User: The target is an ankyrin repeat domain-containing protein from Pseudoalteromonas: MNISGKTELMLSIENLNLDKIKQFIYSEYKSLAIDDEMFKKDSTGRSAIYYAALRGDEDIIWFLLSLLPGTGIFCKRGQLLESKDNQGLTPEEFAQVNGNDKIYKLLCSERMRIEFFE

The starting nanobody, numbered sequentially along its chain: QVQLVESGGGLVQAGGSLRLSCAASGITLDDYNMAWYRQDPGKQRALVARILVDDIAAYDDSVKGRFTISRDNAKNTVHLQMNSLKPEDTAVYYCNAINVRSGRDYWGQGTQVTVSS

Model: Every structure and effect here is predicted, and none comes from measurement.

User: The first trial changes binder Val53 to Ser and Val100 to Ser. Val53 in CDR2 has no steady contact, while Val100 in CDR3 grazes target Trp62, Phe63 and Ser66. Is binding lost?

Model: No, predicted binding improves, making this the running best. Contacts stay the same and don't explain the gain.

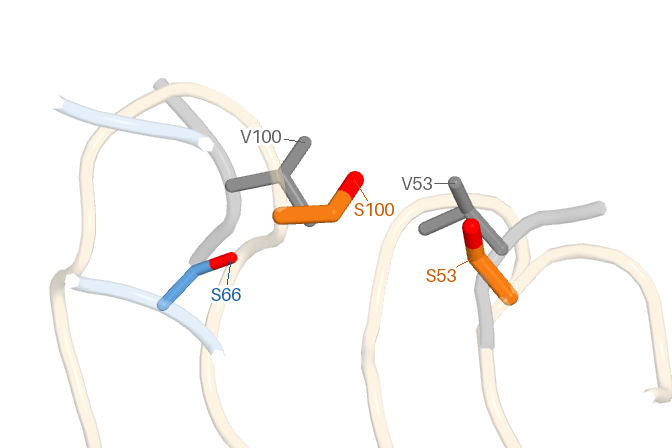
Val100 to Ser and Val53 to Ser with target Ser66, showing old side chains in gray, new ones in orange and target residues in blue. Here and below, any dashes link polar atoms that lie close in one sampled model; the discussion ignores those that don't recur across predictions.

User: Before I order Asn33 to His with Arg101 to Trp, does it hurt binding? Asn33 in CDR1 hydrogen-bonds to target Ser66, including its backbone, and Arg101 in CDR3 brushes Trp62.

Model: Yes, predicted binding suffers. His33 still bonds to Ser66 but misses its backbone, perhaps because a ring fits less well than an amide. Trp101 adds no real contact, and binder Tyr37 leaves target Pro69.

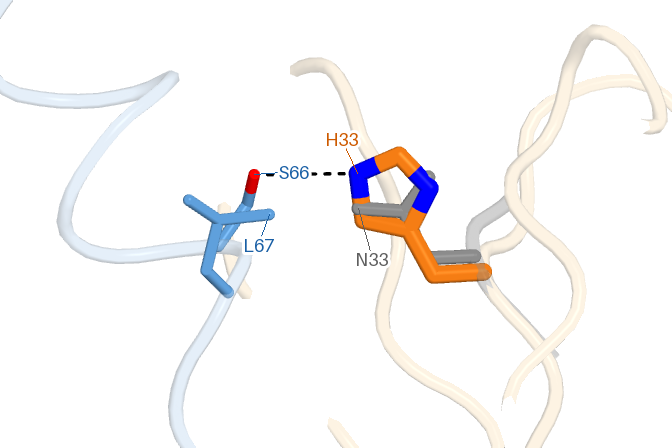
Asn33 to His, with target Ser66 and Leu67.

User: Now Asn33 to Tyr, with Asn99 to Asp in CDR3, where Asn99 only skims target Ser66. The predicted consequence?

Model: Decline, and a large one. Tyr33 bonds to target Tyr26 and rests against Ser66 and Leu67, while Asp99 stays peripheral. The Ser66 bonds vanish, as does binder Asp54's bond to Tyr26, suggesting that the bulky ring shifts the interface.

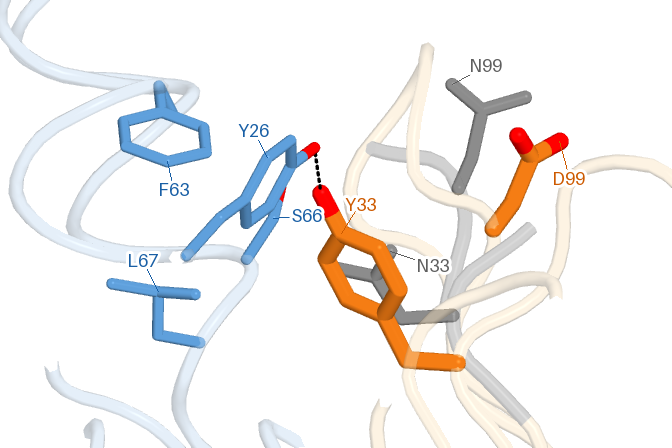
Asn33 to Tyr and Asn99 to Asp, with target Tyr26, Phe63, Ser66 and Leu67.

User: Take Ile98 to Leu and Asp105 to Thr in CDR3. Ile98 lies against target Ser66 and Pro69, while Asp105 hydrogen-bonds to the Gly70 and Thr71 backbone and to Thr71's side chain. Should this bind worse than the running best?

Model: Yes, far worse in the prediction, with no reliable pose. A carboxylate suits backbone NH groups, and threonine may be a poor substitute, though leucine's different branching could also matter.

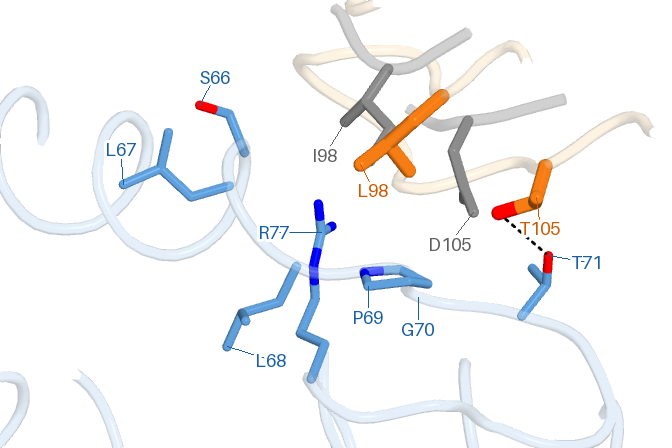
Ile98 to Leu and Asp105 to Thr, with target Ser66 through Thr71 and Arg77.

User: Ala58 in CDR2 sits against target Lys30, Ser31 and Leu32. Statement: Ala58 to Arg with Asp105 to Leu would impair recognition. True?

Model: True, predicted recognition is severely impaired, and the binder finds no convincing placement. Leucine's side chain cannot hydrogen-bond, and arginine may be unwelcome near target Lys30.

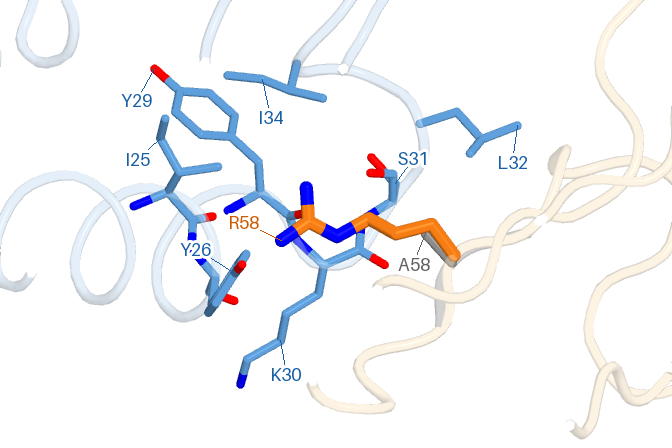
Ala58 to Arg, laid onto the earlier design's pose, with target Ile25, Tyr26, Tyr29 through Leu32 and Ile34.

User: Should I expect a boost from Leu52 to Asn with Asn99 to Tyr? Leu52 in CDR2 leans on target Tyr26, and Asn99 is at the margin.

Model: No, expect a steep decline. Asn52 still meets Tyr26 and Tyr99 gains nothing, while binder Asn33, Arg50 and Asp54 lose hydrogen bonds. Leucine's hydrophobic bulk may help seat those neighbors.

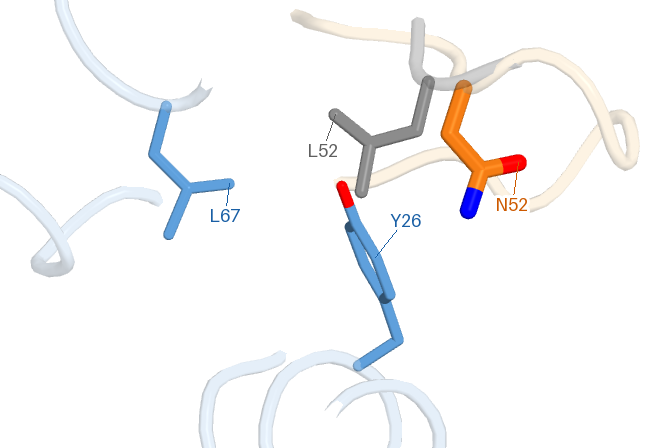
Leu52 to Asn, with target Tyr26 and Leu67.

User: Is binding lost with Tyr59 to Trp and Ile98 to Lys? Tyr59 in CDR2 lightly touches target Ser31 and Leu32, and Ile98 contacts Ser66 and Pro69.

Model: Yes, predicted binding falls sharply, leaving no trustworthy pose. A charge against the nonpolar Pro69 ring is a plausible cause, though tryptophan may contribute.

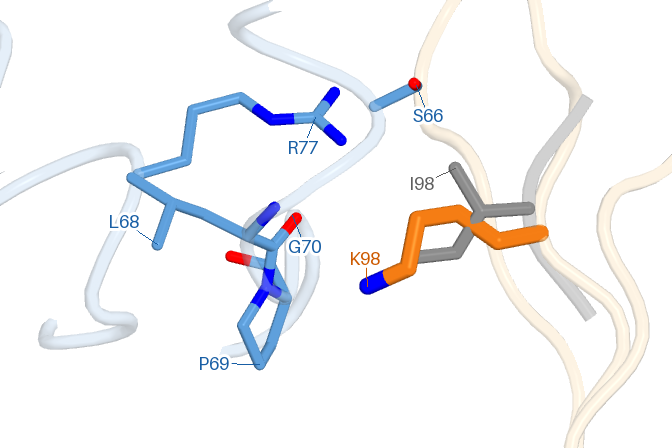
Ile98 to Lys, with target Ser66, Leu68, Pro69, Gly70 and Arg77.

User: Would ordering Arg50 to Asn with Arg101 to Phe cost me binding? Arg50 in CDR2 forms a salt bridge with target Asp35, bonds to the Leu67 backbone and touches Leu32. Arg101 grazes Trp62.

Model: Yes, predicted binding suffers badly. Short, neutral Asn50 keeps only the Leu32 contact, and Phe101 remains marginal, so the missing salt bridge and backbone bond are the likelier cause.

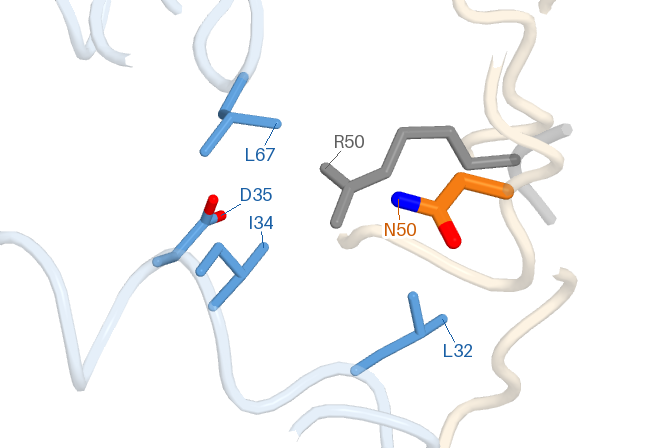
Arg50 to Asn, with target Leu32, Ile34, Asp35 and Leu67.

User: Give me a word for Tyr59 to Arg with Asp105 to Ala, replacing a light contact with target Ser31 and Leu32 and the bonds to Gly70 and Thr71.

Model: Decline, predicted to be severe. No dependable pose emerges. Alanine adds no bulk, which suggests that position 105 needs its polar group, although Arg59 is not cleared.

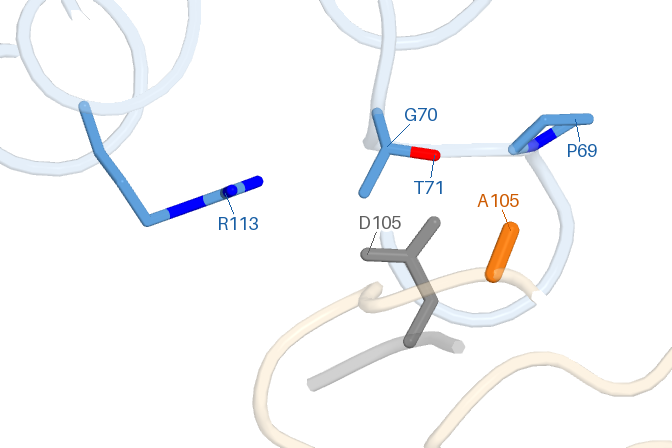
Asp105 to Ala, with target Pro69, Gly70, Thr71 and Arg113.

User: Next come Ile56 to Ala and Ala57 to Thr in CDR2, with Arg101 to Lys and Ser102 to Asn in CDR3. Ile56 rests on target Tyr26, Ala57 skims Lys30, and the others brush Trp62. Should this bind worse than the running best?

Model: No, it is predicted to bind better and becomes the running best. Ala56 still reaches Tyr26, and the other new residues stay peripheral. Binder Leu52 gains contact with target Leu67, while Arg50 loses its bond there. The smaller Ala56 may let CDR2 settle, but no mutation can be credited alone.

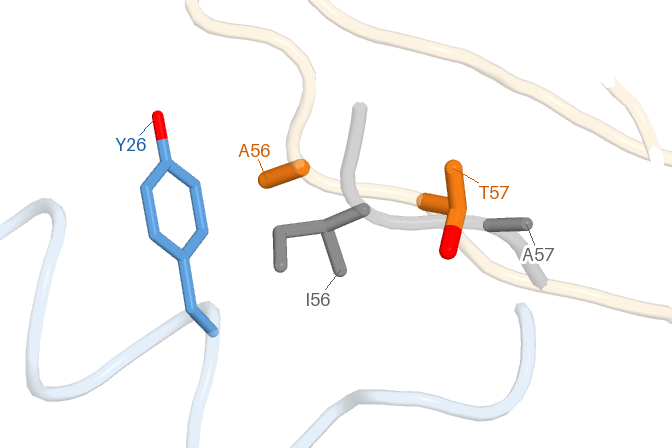
Ile56 to Ala and Ala57 to Thr, with target Tyr26.

User: On the target, Arg50 pairs with Asp35, CDR2's Asp54 bonds to Tyr26, Ala58 touches Lys30 and Asn102 grazes Trp62. Statement: Arg50 to Tyr, Asp54 to Leu, Ala58 to Ile and Asn102 to Trp together impair recognition. True?

Model: True, the predicted loss is large, with no credible pose. Tyrosine cannot form the salt bridge, a likely factor, but the simultaneous changes obscure the cause.

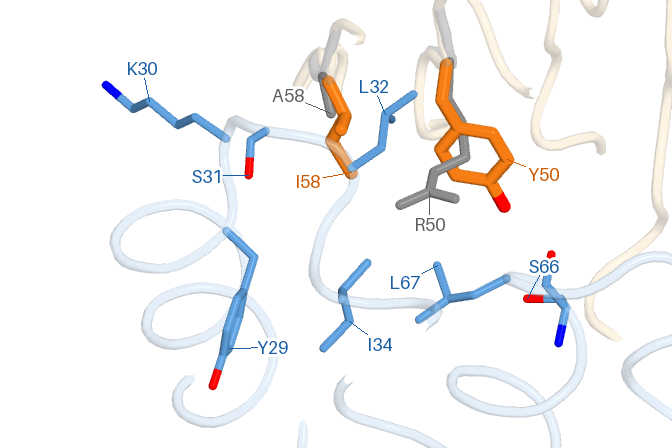
Ala58 to Ile and Arg50 to Tyr, laid onto the earlier design's pose, with target Tyr29 through Leu32, Ile34, Ser66 and Leu67.

User: Should I expect a boost from Asp54 to Tyr with Ala58 to Phe, at those same contacts with target Tyr26 and Lys30?

Model: Yes, a boost is predicted, and this becomes the running best. Tyr54 lies against target Lys22 and bonds to its backbone, while Phe58 meets Tyr29 and Ser31. Binder Arg50 regains its Leu67 bond, framework Lys64 bonds to the target's Lys30 backbone, and Leu52 leaves Tyr26. The rings probably cover surface that shorter side chains miss, though their shares can't be separated.

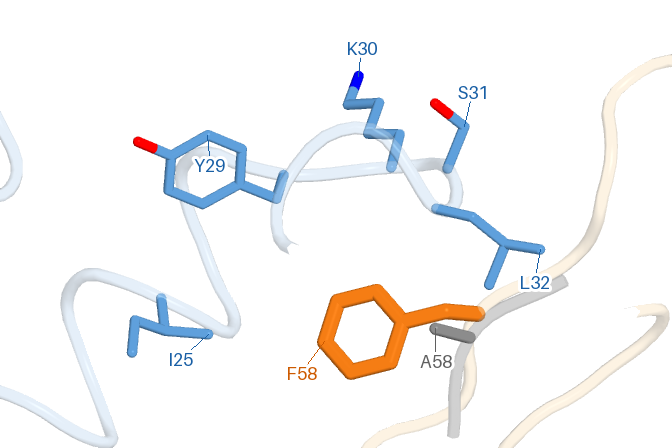
Ala58 to Phe, with target Ile25 and Tyr29 through Leu32.

User: Is binding lost with Leu52 to Thr and Ser100 to Asp? Leu52 now contacts target Leu67, and Ser100 skims Trp62, Phe63 and Ser66.

Model: Yes, predicted binding drops steeply. Thr52 meets Tyr26 instead, Asp100 stays marginal, and binder Tyr54 loses its bond to target Lys22. Again, a smaller, polar residue at 52 may unsettle CDR2.

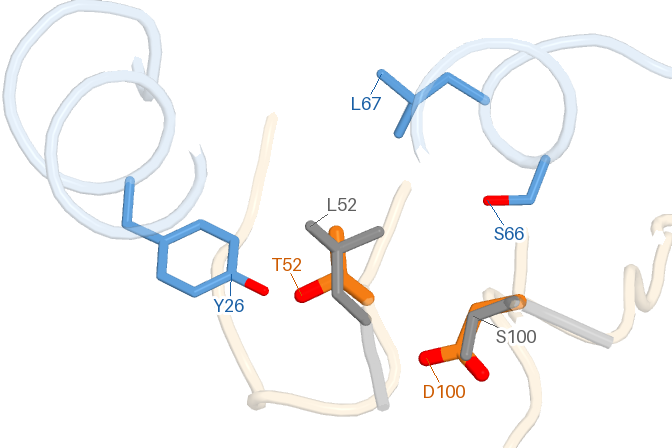
Ser100 to Asp and Leu52 to Thr, with target Tyr26, Ser66 and Leu67.

User: Before I order Ala56 to Met with Asp105 to Met, does it hurt? Ala56 touches target Tyr26, and Asp105 holds Gly70 and Thr71.

Model: Yes, heavily in the prediction, which gives no reliable pose. Methionine probably cannot replace the carboxylate's bonds, and it may also crowd position 56.

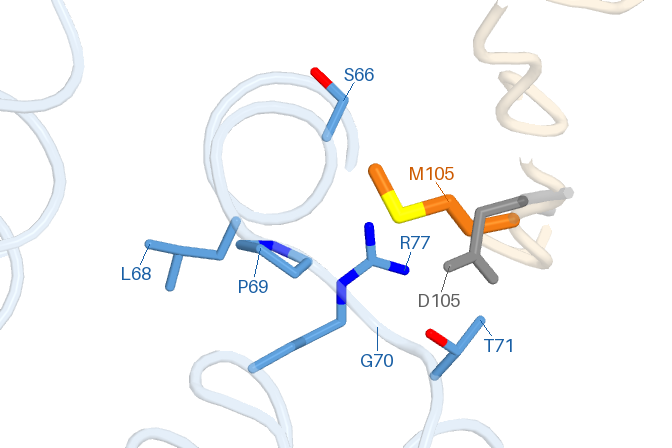
Asp105 to Met, with target Ser66, Leu68 through Thr71 and Arg77.

User: A verdict on Tyr59 to Phe, Ser100 to Pro, Lys101 to Asn and Asn102 to Met? Tyr59 grazes target Ser31 and Leu32, and the rest skirt Trp62.

Model: Decline, a large one as modelled. All remain peripheral, but binder Lys64 loses its bond to target Lys30, and Ile98 leaves Pro69. Proline may distort CDR3, or Tyr59's hydroxyl may matter indirectly.

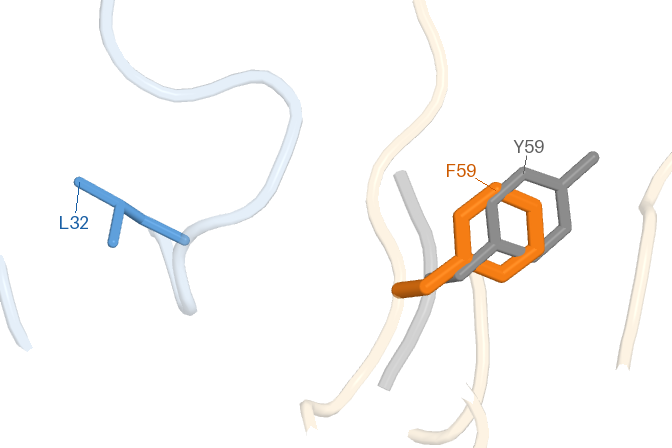
Tyr59 to Phe, with target Leu32.

User: Should Tyr54 to Thr with Tyr59 to Phe bind worse than the running best? Tyr54 bonds to the target's Lys22 backbone, and Tyr59 brushes Ser31 and Leu32.

Model: Yes, it is predicted to be far worse. Thr54 touches Lys22 but seems too short to bond, and Phe59 has no steady contact. Binder Lys64's bond disappears again.

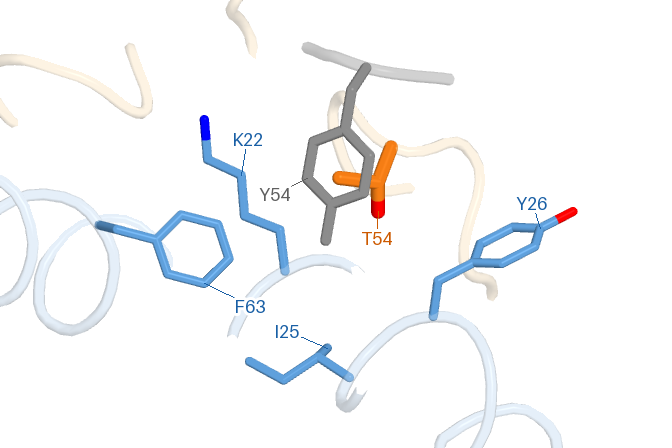
Tyr54 to Thr, with target Lys22, Ile25, Tyr26 and Phe63.

User: Statement: Tyr54 to Ser with Ala56 to Arg, at the contacts with target Lys22 and Tyr26 respectively, would impair recognition. True?

Model: True, predicted recognition is greatly impaired. Both new residues touch Tyr26, and Arg56 bonds to its backbone. However, the bonds to target Lys22 and Lys30 vanish and binder Leu52 leaves Leu67, suggesting that the new bond cannot offset a shifted CDR2.

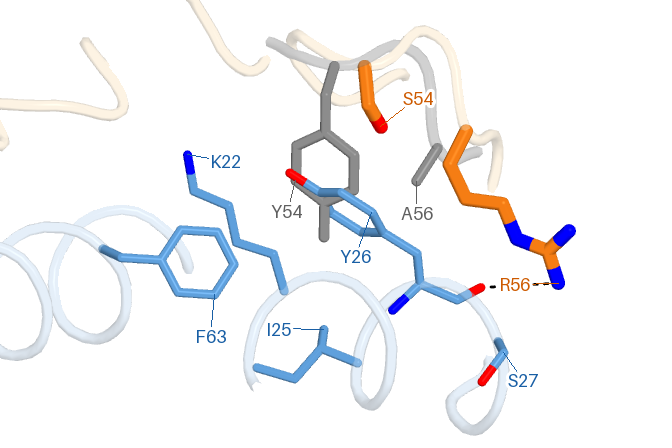
Tyr54 to Ser and Ala56 to Arg, with target Lys22, Ile25, Tyr26, Ser27 and Phe63.

User: Should I expect a boost from Arg50 to His with Asp105 to Ile? Arg50 engages target Asp35 and Leu67, and Asp105 engages Gly70 and Thr71.

Model: No, expect a severe decline, with no convincing pose. Histidine is shorter and mostly neutral, and isoleucine is nonpolar, so both polar anchors are probably gone.

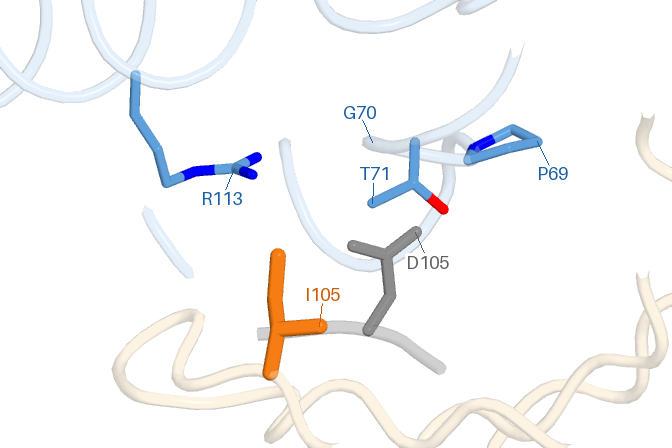
Asp105 to Ile, with target Pro69, Gly70, Thr71 and Arg113.

User: Which design is best overall, and what does this target want?

Model: The best, predicted to bind far better than the start and with a confidently modelled interface, is: QVQLVESGGGLVQAGGSLRLSCAASGITLDDYNMAWYRQDPGKQRALVARILSYDATFYDDSVKGRFTISRDNAKNTVHLQMNSLKPEDTAVYYCNAINSKNGRDYWGQGTQVTVSS

It carries Val53 to Ser, Asp54 to Tyr, Ile56 to Ala, Ala57 to Thr, Ala58 to Phe, Val100 to Ser, Arg101 to Lys and Ser102 to Asn.

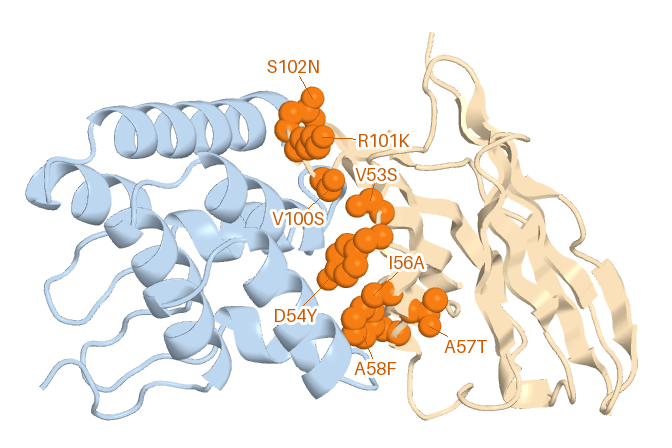
The whole final complex, with the target pale blue, the binder pale orange and side chains that differ from the start as orange spheres.

The predictions favor polar anchors on the binder: Asp105 for the target's Gly70 and Thr71 loop, Arg50 for Asp35, and Asn33's compact amide for Ser66. They also favor hydrophobic Leu52 against target Leu67 and Ile98 against Pro69, aromatic Tyr54 and Phe58 reaching Lys22 and Tyr29, and a small residue at 56.

Mutations always came in groups, so individual roles are inferred. The predictions argue against replacing Asp105, Arg50, Ile98 or Tyr59, putting rings at 33, making 52 small and polar, or shortening Tyr54.